# Side-chain swaps in a minibinder against a CBM2 domain-containing protein

A tryptophan on a β-strand was the most distinctive residue of this site, offering a broad aromatic surface among polar neighbours. It belonged to the target, a CBM2 domain-containing protein from Micromonosporaceae. Plausible as they may seem, all structures and binding effects described here were computed, not measured.

Target sequence: MGAWSVDTPDVRGTYRVVQSFRDGFIGEILIKNTAGSDRAWTVRLDFPAGVGELRNQWLEGQPQPVFTQVDGEFVWRSTVDVRPGSTVSLRFQFGRVNAAPVPSVCTVNDAPCAFP

Starting binder: SGSSKKKVKIKKKGDRFKLTIEVDGEPQNFIVDPEDDSTEEVAKFILKAFLDDEEAKKIFKKFVEEVKKYLQ

Folding the sequences together gives this model.
Amino acid sequence: MGAWSVDTPDVRGTYRVVQSFRDGFIGEILIKNTAGSDRAWTVRLDFPAGVGELRNQWLEGQPQPVFTQVDGEFVWRSTVDVRPGSTVSLRFQFGRVNAAPVPSVCTVNDAPCAFP
Amino acid sequence: SGSSKKKVKIKKKGDRFKLTIEVDGEPQNFIVDPEDDSTEEVAKFILKAFLDDEEAKKIFKKFVEEVKKYLQ
């Protein structure tokens, strides 16, 4: 077996809506490291127009990521690597939502998010 | 003593509340809109992210009391 390295992505995200409200929602991207070593991660997230205002974003129980917007996309970059086999939960709260909370872009390290 | 010192402040900011959670001197600010149906659930999710269950319940009760004062 050579170092043939066209690999399935080792860091993966699962998108879900944790809680829906009349005029908002809290979403989650659960980030899992399936590699044998620590991994940094970058999340890109975007929605169709009308999803509303991003009010809050946080990483549960972990050092917070660096958050920016690039060309309209929401981008988070890890500040502490995720250990092998571990997960972290990135949460975000949108308010004044007038559209379904279905992302147009959801990736972790350029791999598309899964949807349960 | 103290490398896990946590402080929580609740301040009215315009028509919204700012919930500040400080862990080891590092503040994180959250905006909570008291007119949303989701206000209590959002505050609960945020507090549980940073505090243990008993601390979160205590601060949540204070938050609910502050919101009720605002809505009177």
């Amino acid at each position: 077996m050579g170092a043939w390295s066209v690999d399935t992505p080792d860091v993966r995200g699962t998108y879900r809506v944790v809680q829906s409200f009349r005029d908002g929602f809290i979403g989650e991207i659960l980030i899992k490291n399936t590699a044998g070593s620590d991994r940094a991660w970058t999340v890109r997230l975007d929605f169709p127009a009308g999803v509303g205002e991003l009010r809050n974003q946080w990483l549960e129980g972990q050092p917070q990521p660096v958050f920016t917007q690039v060309d309209g996309e929401f981008v988070w970059r890890s500040t502490v690597d995720v250990r092998p086999g571990s997960t972290v939960s990135l949460r975000f709260q949108f308010g004044r939502v007038n559209a379904a909370p279905v992302p147009s872009v959801c990736t972790v390290n350029d791999a598309p998010c899964a949807f349960p | 003593s103290g490398s896990s010192k946590k402080k929580v402040k609740i301040k009215k900011k315009g028509d919204r509340f700012k919930l500040t959670i400080e862990v080891d001197g590092e503040p994180q600010n959250f905006i909570v809109d008291p007119e949303d149906d989701s206000t209590e659930e959002v505050a609960k999710f945020i507090l549980k992210a940073f505090l243990d269950d008993e601390e979160a319940k205590k601060i949540f009760k204070k938050f609910v009391e502050e919101v009720k004062k605002y809505l009177q």

The 72-residue binder met the target mainly through its third strand, its first helix and the loop between them. The strand lay against the target's Asn56 and Trp58, the loop approached its Asp23 and Arg55, and the helix covered a stretch from its Phe21 to its Gly61. Each design was made from the best one so far, called the working design, and compared with it.

## Tyrosine in place of Phe30, aspartate in place of Ala49

On the binder's third strand, Phe30 rested on the target's Asn56 and Trp58. Ala49, in the helix, touched target Glu60 and shared a backbone hydrogen bond with Gly61. The design came out far behind in the prediction and could not be placed reliably on the target. An aspartate might have repelled Glu60, but the two swaps were not separated.

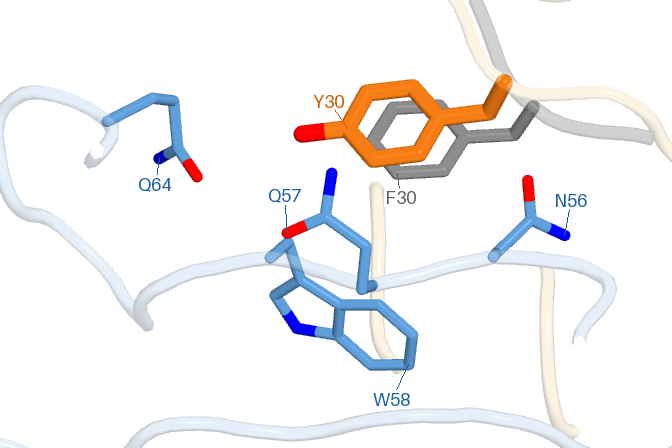
Tyrosine (orange) in place of Phe30 (gray), with the target's Asn56, Gln57 and Trp58 in blue. Throughout, dashed lines are the polar contacts of just the one model drawn; the text follows the consensus of the predictions, so the two can differ.

## Threonine in place of Glu41, phenylalanine in place of Val42

Both original helix residues leaned on the target's Phe21, and the valine also met its Gln93. This pair ranked lower, with no dependable binding geometry. A phenyl ring may have been too bulky for the valine's space, though the threonine could also have contributed.

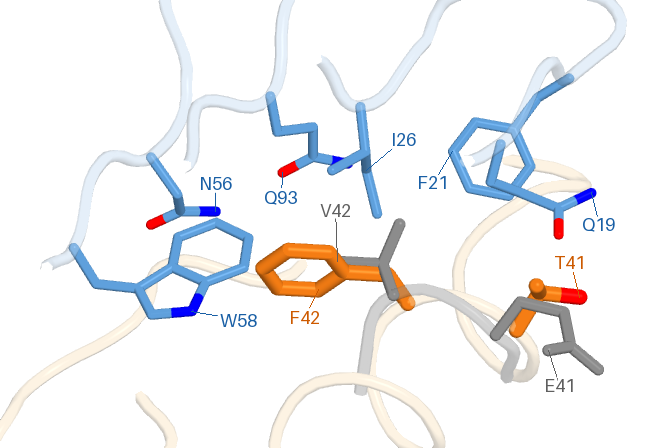
Threonine in place of Glu41 and phenylalanine in place of Val42, with target Phe21, Ile26 and Gln93.

## Phenylalanine in place of Ser38

Ser38, early in the binder's helix, sat against target Phe21. With phenylalanine there, the design was a poorer predicted binder. The ring reached the target's Phe21, Asp23, Gly24, Gln93 and Gly95, so wider contact did not mean a better fit. It may have shielded polar groups from water without offering them hydrogen bonds.

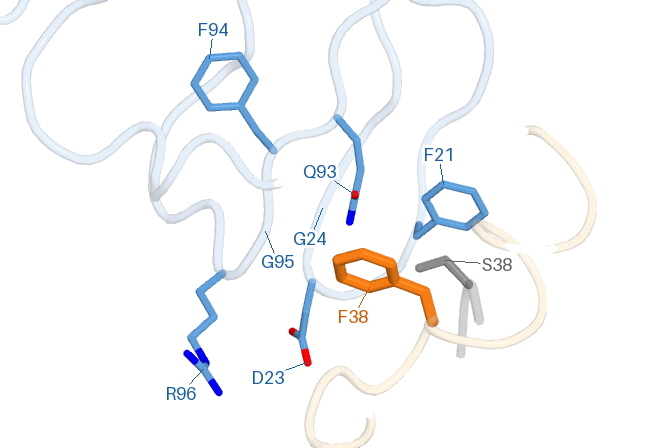
Phenylalanine in place of Ser38, with target Phe21, Asp23, Gly24, Gln93 and Gly95.

## Methionine in place of Phe30, phenylalanine in place of Ser38

Phe30 had covered the target's Asn56 and Trp58, and Ser38 had touched its Phe21. The calculation strongly disfavored the combination and settled on no clear complex. Since the swap at position 38 had cost less alone, the flexible methionine probably added a penalty as a poor substitute for a flat ring.

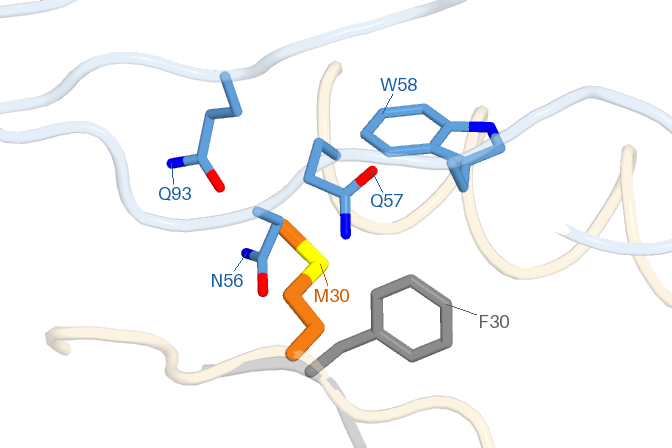
Methionine in place of Phe30, overlaid on the working design's pose, with target Asn56 and Trp58.

## Leucine in place of Ser38, methionine in place of Val42

Ser38 and Val42, one helical turn apart, both contacted target Phe21, with the valine also touching Gln93. The design was expected to be a much weaker binder, and its position on the target was uncertain. Enlarging both side chains may have held the helix away from the surface.

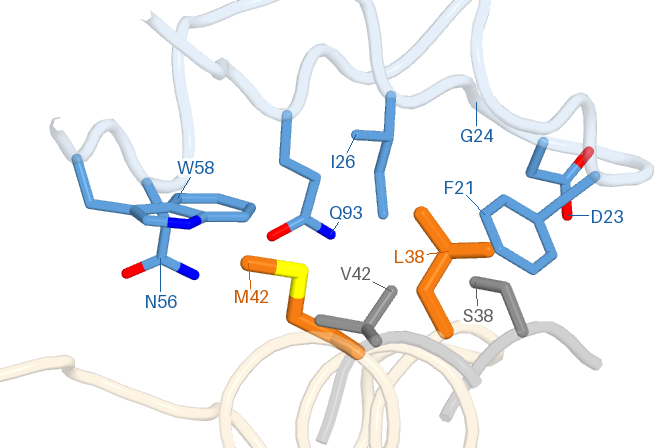
Leucine in place of Ser38 and methionine in place of Val42, with target Phe21, Asp23 and Gln93.

## Methionine in place of Ile31, histidine in place of Val42

Ile31 made a backbone hydrogen bond to target Asn56, while Val42 nestled against target Phe21 and Gln93. This design ranked far lower and gave no trustworthy arrangement. A backbone bond need not depend on the side chain, so the larger, more polar histidine was the likelier cause, although it was not tested alone.

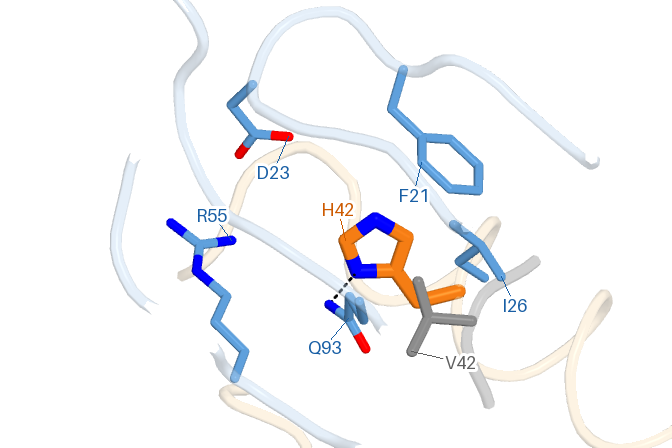
Histidine in place of Val42, with target Phe21, Ile26 and Gln93.

## Methionine in place of Ser38, valine in place of Ile46

Along the binder's helix, Ser38 met the target's Phe21 and Ile46 met its Trp58. The prediction put this design far behind and left its docking unresolved. Extra bulk at position 38, thinner coverage of the tryptophan, or both could have been responsible. The starting binder remained the working design.

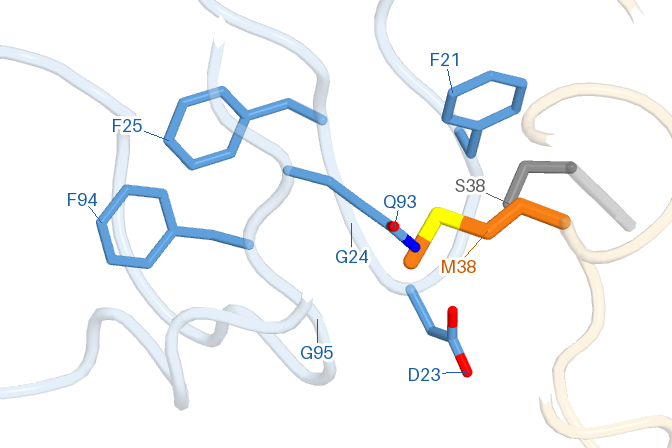
Methionine in place of Ser38, with target Phe21, Asp23 and Gln93.

## Valine in place of Ile31, tyrosine in place of Phe45

Ile31 held the backbone bond to target Asn56, and Phe45, in the helix, lay across the target's Val18, Gln19 and Ile26. The design came out ahead in the prediction and became the working design. Val31 kept the backbone bond. Tyr45 preserved the ring's contacts and added a hydrogen bond to target Gln19, while binder Gln28 gained contact with target Gln64. Tyrosine plausibly suited a greasy patch with a polar edge, but neither swap could be credited alone.

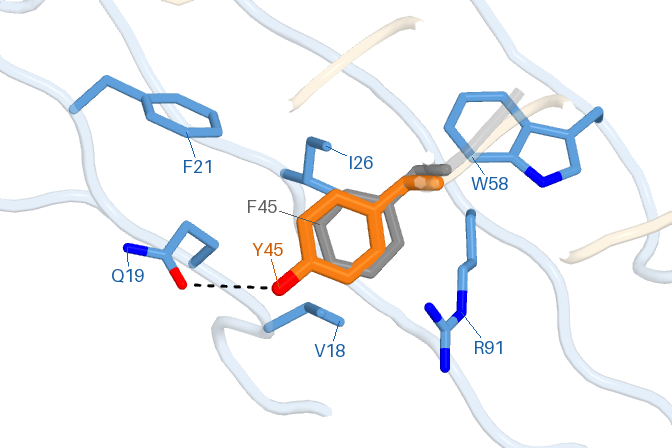
Tyrosine in place of Phe45, with target Val18, Gln19 and Ile26.

## Threonine in place of Val31, glutamate in place of Asp37

Val31 bonded through its backbone to target Asn56. In the binder's loop, Asp37 formed a salt bridge with target Arg22 and a backbone hydrogen bond to target Asp23. The result was a better predicted binder, and both swaps were carried forward. The new residues made the same interactions as the old, so the contacts did not explain the gain.

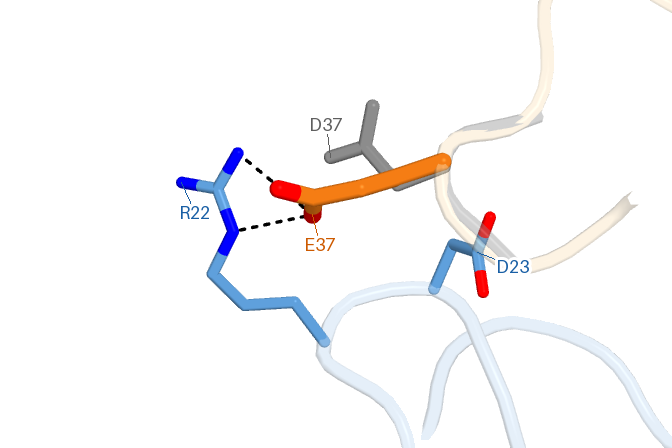
Glutamate in place of Asp37, with target Arg22 and Asp23.

## Valine in place of Glu37

Glu37 paired with the target's Arg22 and made a backbone bond to its Asp23. With valine, the design ranked far lower. The new residue touched both partners and kept the backbone bond, but the salt bridge was gone. Binder Gln28 also moved its hydrogen bond from the backbone of target Gln62 to that of Gln57. Nonpolar contact apparently could not replace the charge pair.

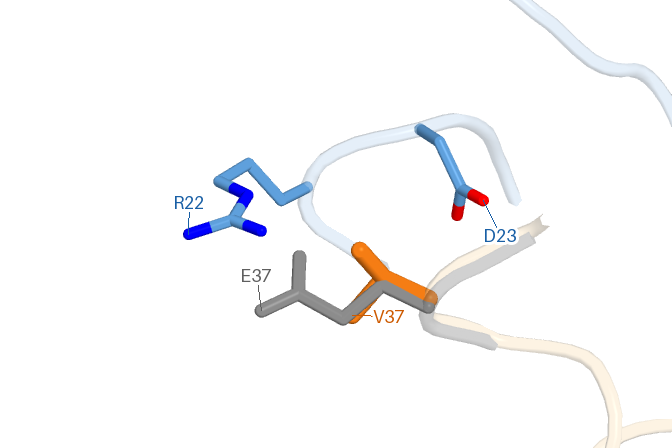
Valine in place of Glu37, with target Arg22 and Asp23.

## Phenylalanine in place of Gln28, lysine in place of Phe30

On the third strand, Gln28 hydrogen-bonded to the backbone of target Gln62 and touched Gln64, while Phe30 lay on target Asn56 and Trp58. The design was heavily disfavored by the calculation, and no convincing complex emerged. A phenyl ring could not supply the glutamine's hydrogen bond, and lysine brought charge to a packing position. Either might have mattered.

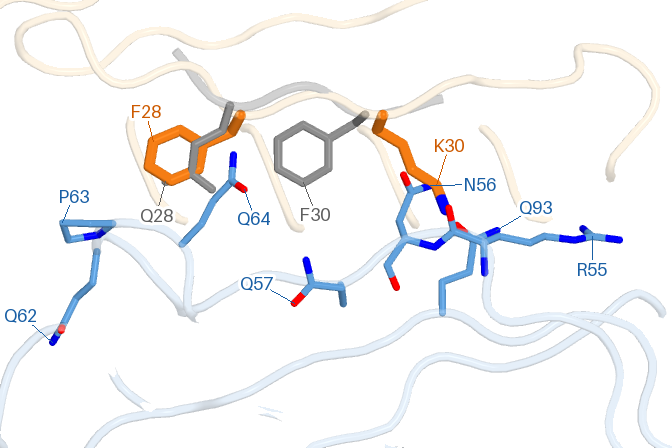
Phenylalanine in place of Gln28 and lysine in place of Phe30, overlaid on the working design's pose, with target Asn56, Gln62 and Gln64.

## Asparagine in place of Gln28, phenylalanine in place of Val32

Gln28 reached the target's Gln62 and Gln64, whereas Val32, on the same strand, only grazed its Asn56. This design was expected to be a weaker binder. Asn28 lost the hydrogen bond and scarcely reached Gln64, and Phe32 still just brushed Asn56. Elsewhere, binder Val42 gained contact with target Ile26, and binder Phe50 lost contact with target Gly61. Asparagine was perhaps too short, though its effect was not isolated.

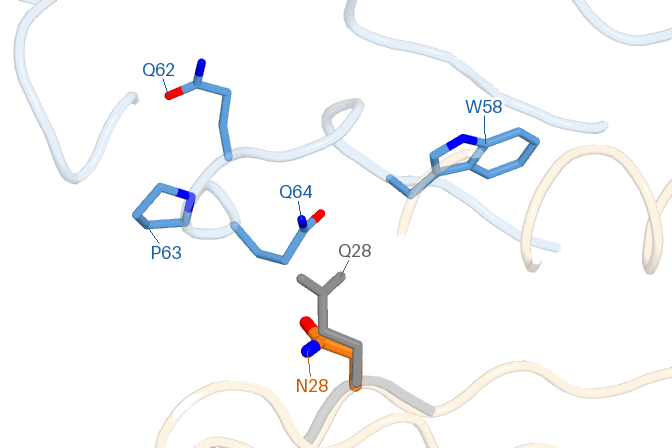
Asparagine in place of Gln28, with target Gln62, Pro63 and Gln64.

## Leucine in place of Phe17

Phe17, on the binder's second strand, had no consistent contact with the target. The calculation favored leucine, which joined the working design. Leu17 made no lasting contact either, so the interface offered no explanation. An effect on the binder's own packing was one possibility.

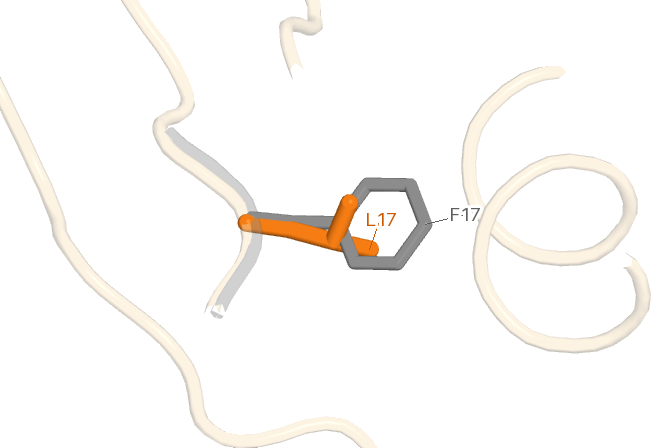
Leucine in place of Phe17, with no target residue near enough to be drawn.

## Tyrosine in place of Val42, phenylalanine in place of Tyr45

Val42 touched the target's Phe21 and Gln93. Tyr45 covered the target's Val18, Gln19 and Ile26 and hydrogen-bonded to Gln19. The design was a far poorer predicted binder, without a reliable placement. Phenylalanine at position 45 had been compatible with the starting interface, which pointed to crowding at position 42 without proving it.

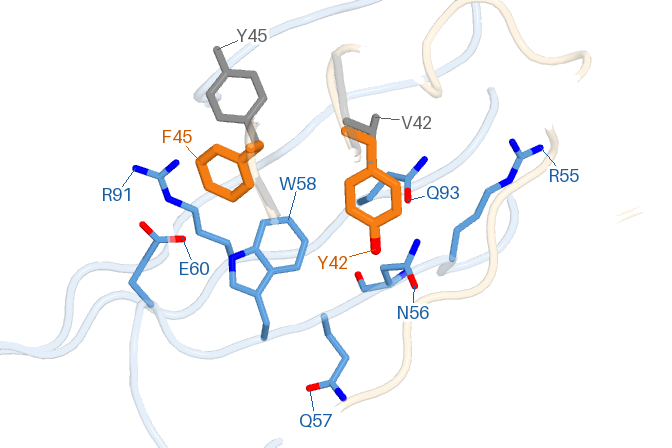
Tyrosine in place of Val42 and phenylalanine in place of Tyr45, overlaid on the working design's pose, with target Trp58, Arg91 and Gln93.

## Valine in place of Phe30

The ring of Phe30 spanned the target's Asn56 and Trp58. This single swap fell far behind in the prediction. Val30 still met Asn56 but no longer reached Trp58, suggesting that the position needed the reach of a ring as well as a nonpolar surface.

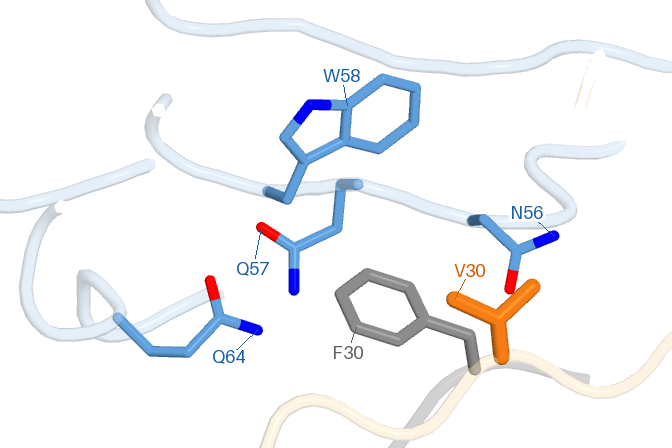
Valine in place of Phe30, with target Asn56 and Trp58.

## Serine in place of Asp36, glycine in place of Tyr45

In the loop, Asp36 formed a salt bridge with target Arg55 while touching the like-charged target Asp23. Tyr45 lay over the target's Val18, Gln19 and Ile26. The design ranked much lower. Ser36 hydrogen-bonded to Asp23 but lost the salt bridge, and Gly45 only skimmed target Trp58 and Glu60. Other contacts rearranged, with binder Phe30 leaving Trp58. Losing the ring and the salt bridge probably outweighed any relief from repulsion, and glycine may also have loosened the helix.

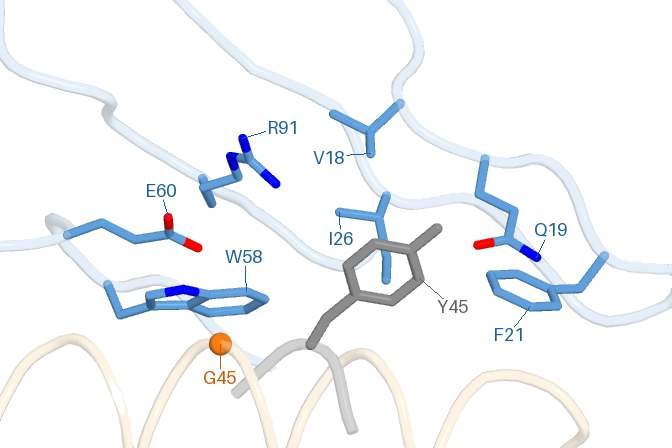
Glycine in place of Tyr45, with target Val18, Gln19, Ile26 and Trp58.

## Lysine in place of Glu37

Glu37 supplied the salt bridge to target Arg22 and a backbone bond to target Asp23. Reversing its charge was disfavored by the calculation. Lys37 kept only the backbone bond, again suggesting that the charge pair mattered. The contacts did not establish why lysine cost less than valine had.

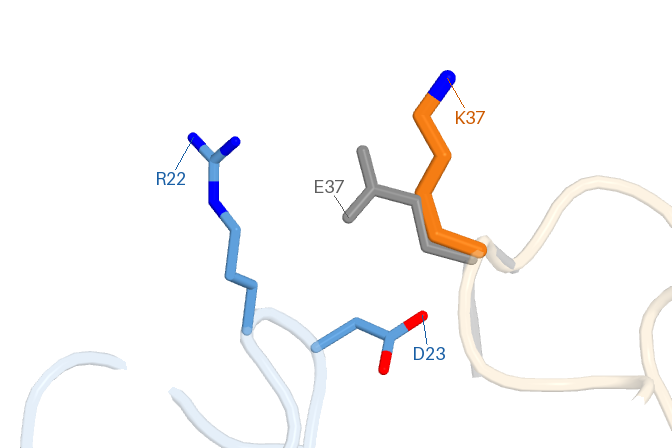
Lysine in place of Glu37, with target Arg22 and Asp23.

## The overall best design and the target's preferences

The best design carried leucine in place of Phe17, threonine in place of Ile31, glutamate in place of Asp37 and tyrosine in place of Phe45. It came out far ahead of the start in the prediction, with a confidently modelled interface.

Final binder: SGSSKKKVKIKKKGDRLKLTIEVDGEPQNFTVDPEDESTEEVAKYILKAFLDDEEAKKIFKKFVEEVKKYLQ

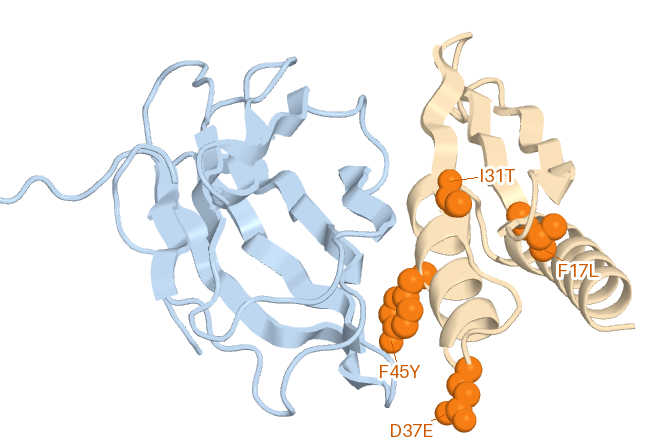
The whole final complex, with the target in pale blue, the binder in pale orange and the side chains that differ from the start as orange spheres.

The predictions favored a binder that covered the target's Trp58 with nonpolar side chains, here Phe30, Ile46 and Phe50, with the clearest evidence for Phe30. They also favored a ring at binder position 45 over the target's Val18 and Ile26, where tyrosine could add a hydrogen bond to Gln19.

Around that core, the favored binder offered acidic residues at positions 36 and 37 to the target's Arg55 and Arg22, with single swaps supporting only position 37. Its Gln28 reached the target loop at Gln62, and its Thr31 and Ala49 made backbone bonds to target Asn56 and Gly61. Away from the interface, leucine was preferred to phenylalanine at binder position 17.

Next to the target's Phe21, the calculation preferred the binder's small Ser38 and Val42. Every design that enlarged either ranked lower, although position 42 was never changed alone. The swaps to avoid, by these predictions, were those that added bulk there, removed the ring at position 30 or 45, or took the negative charge from position 37.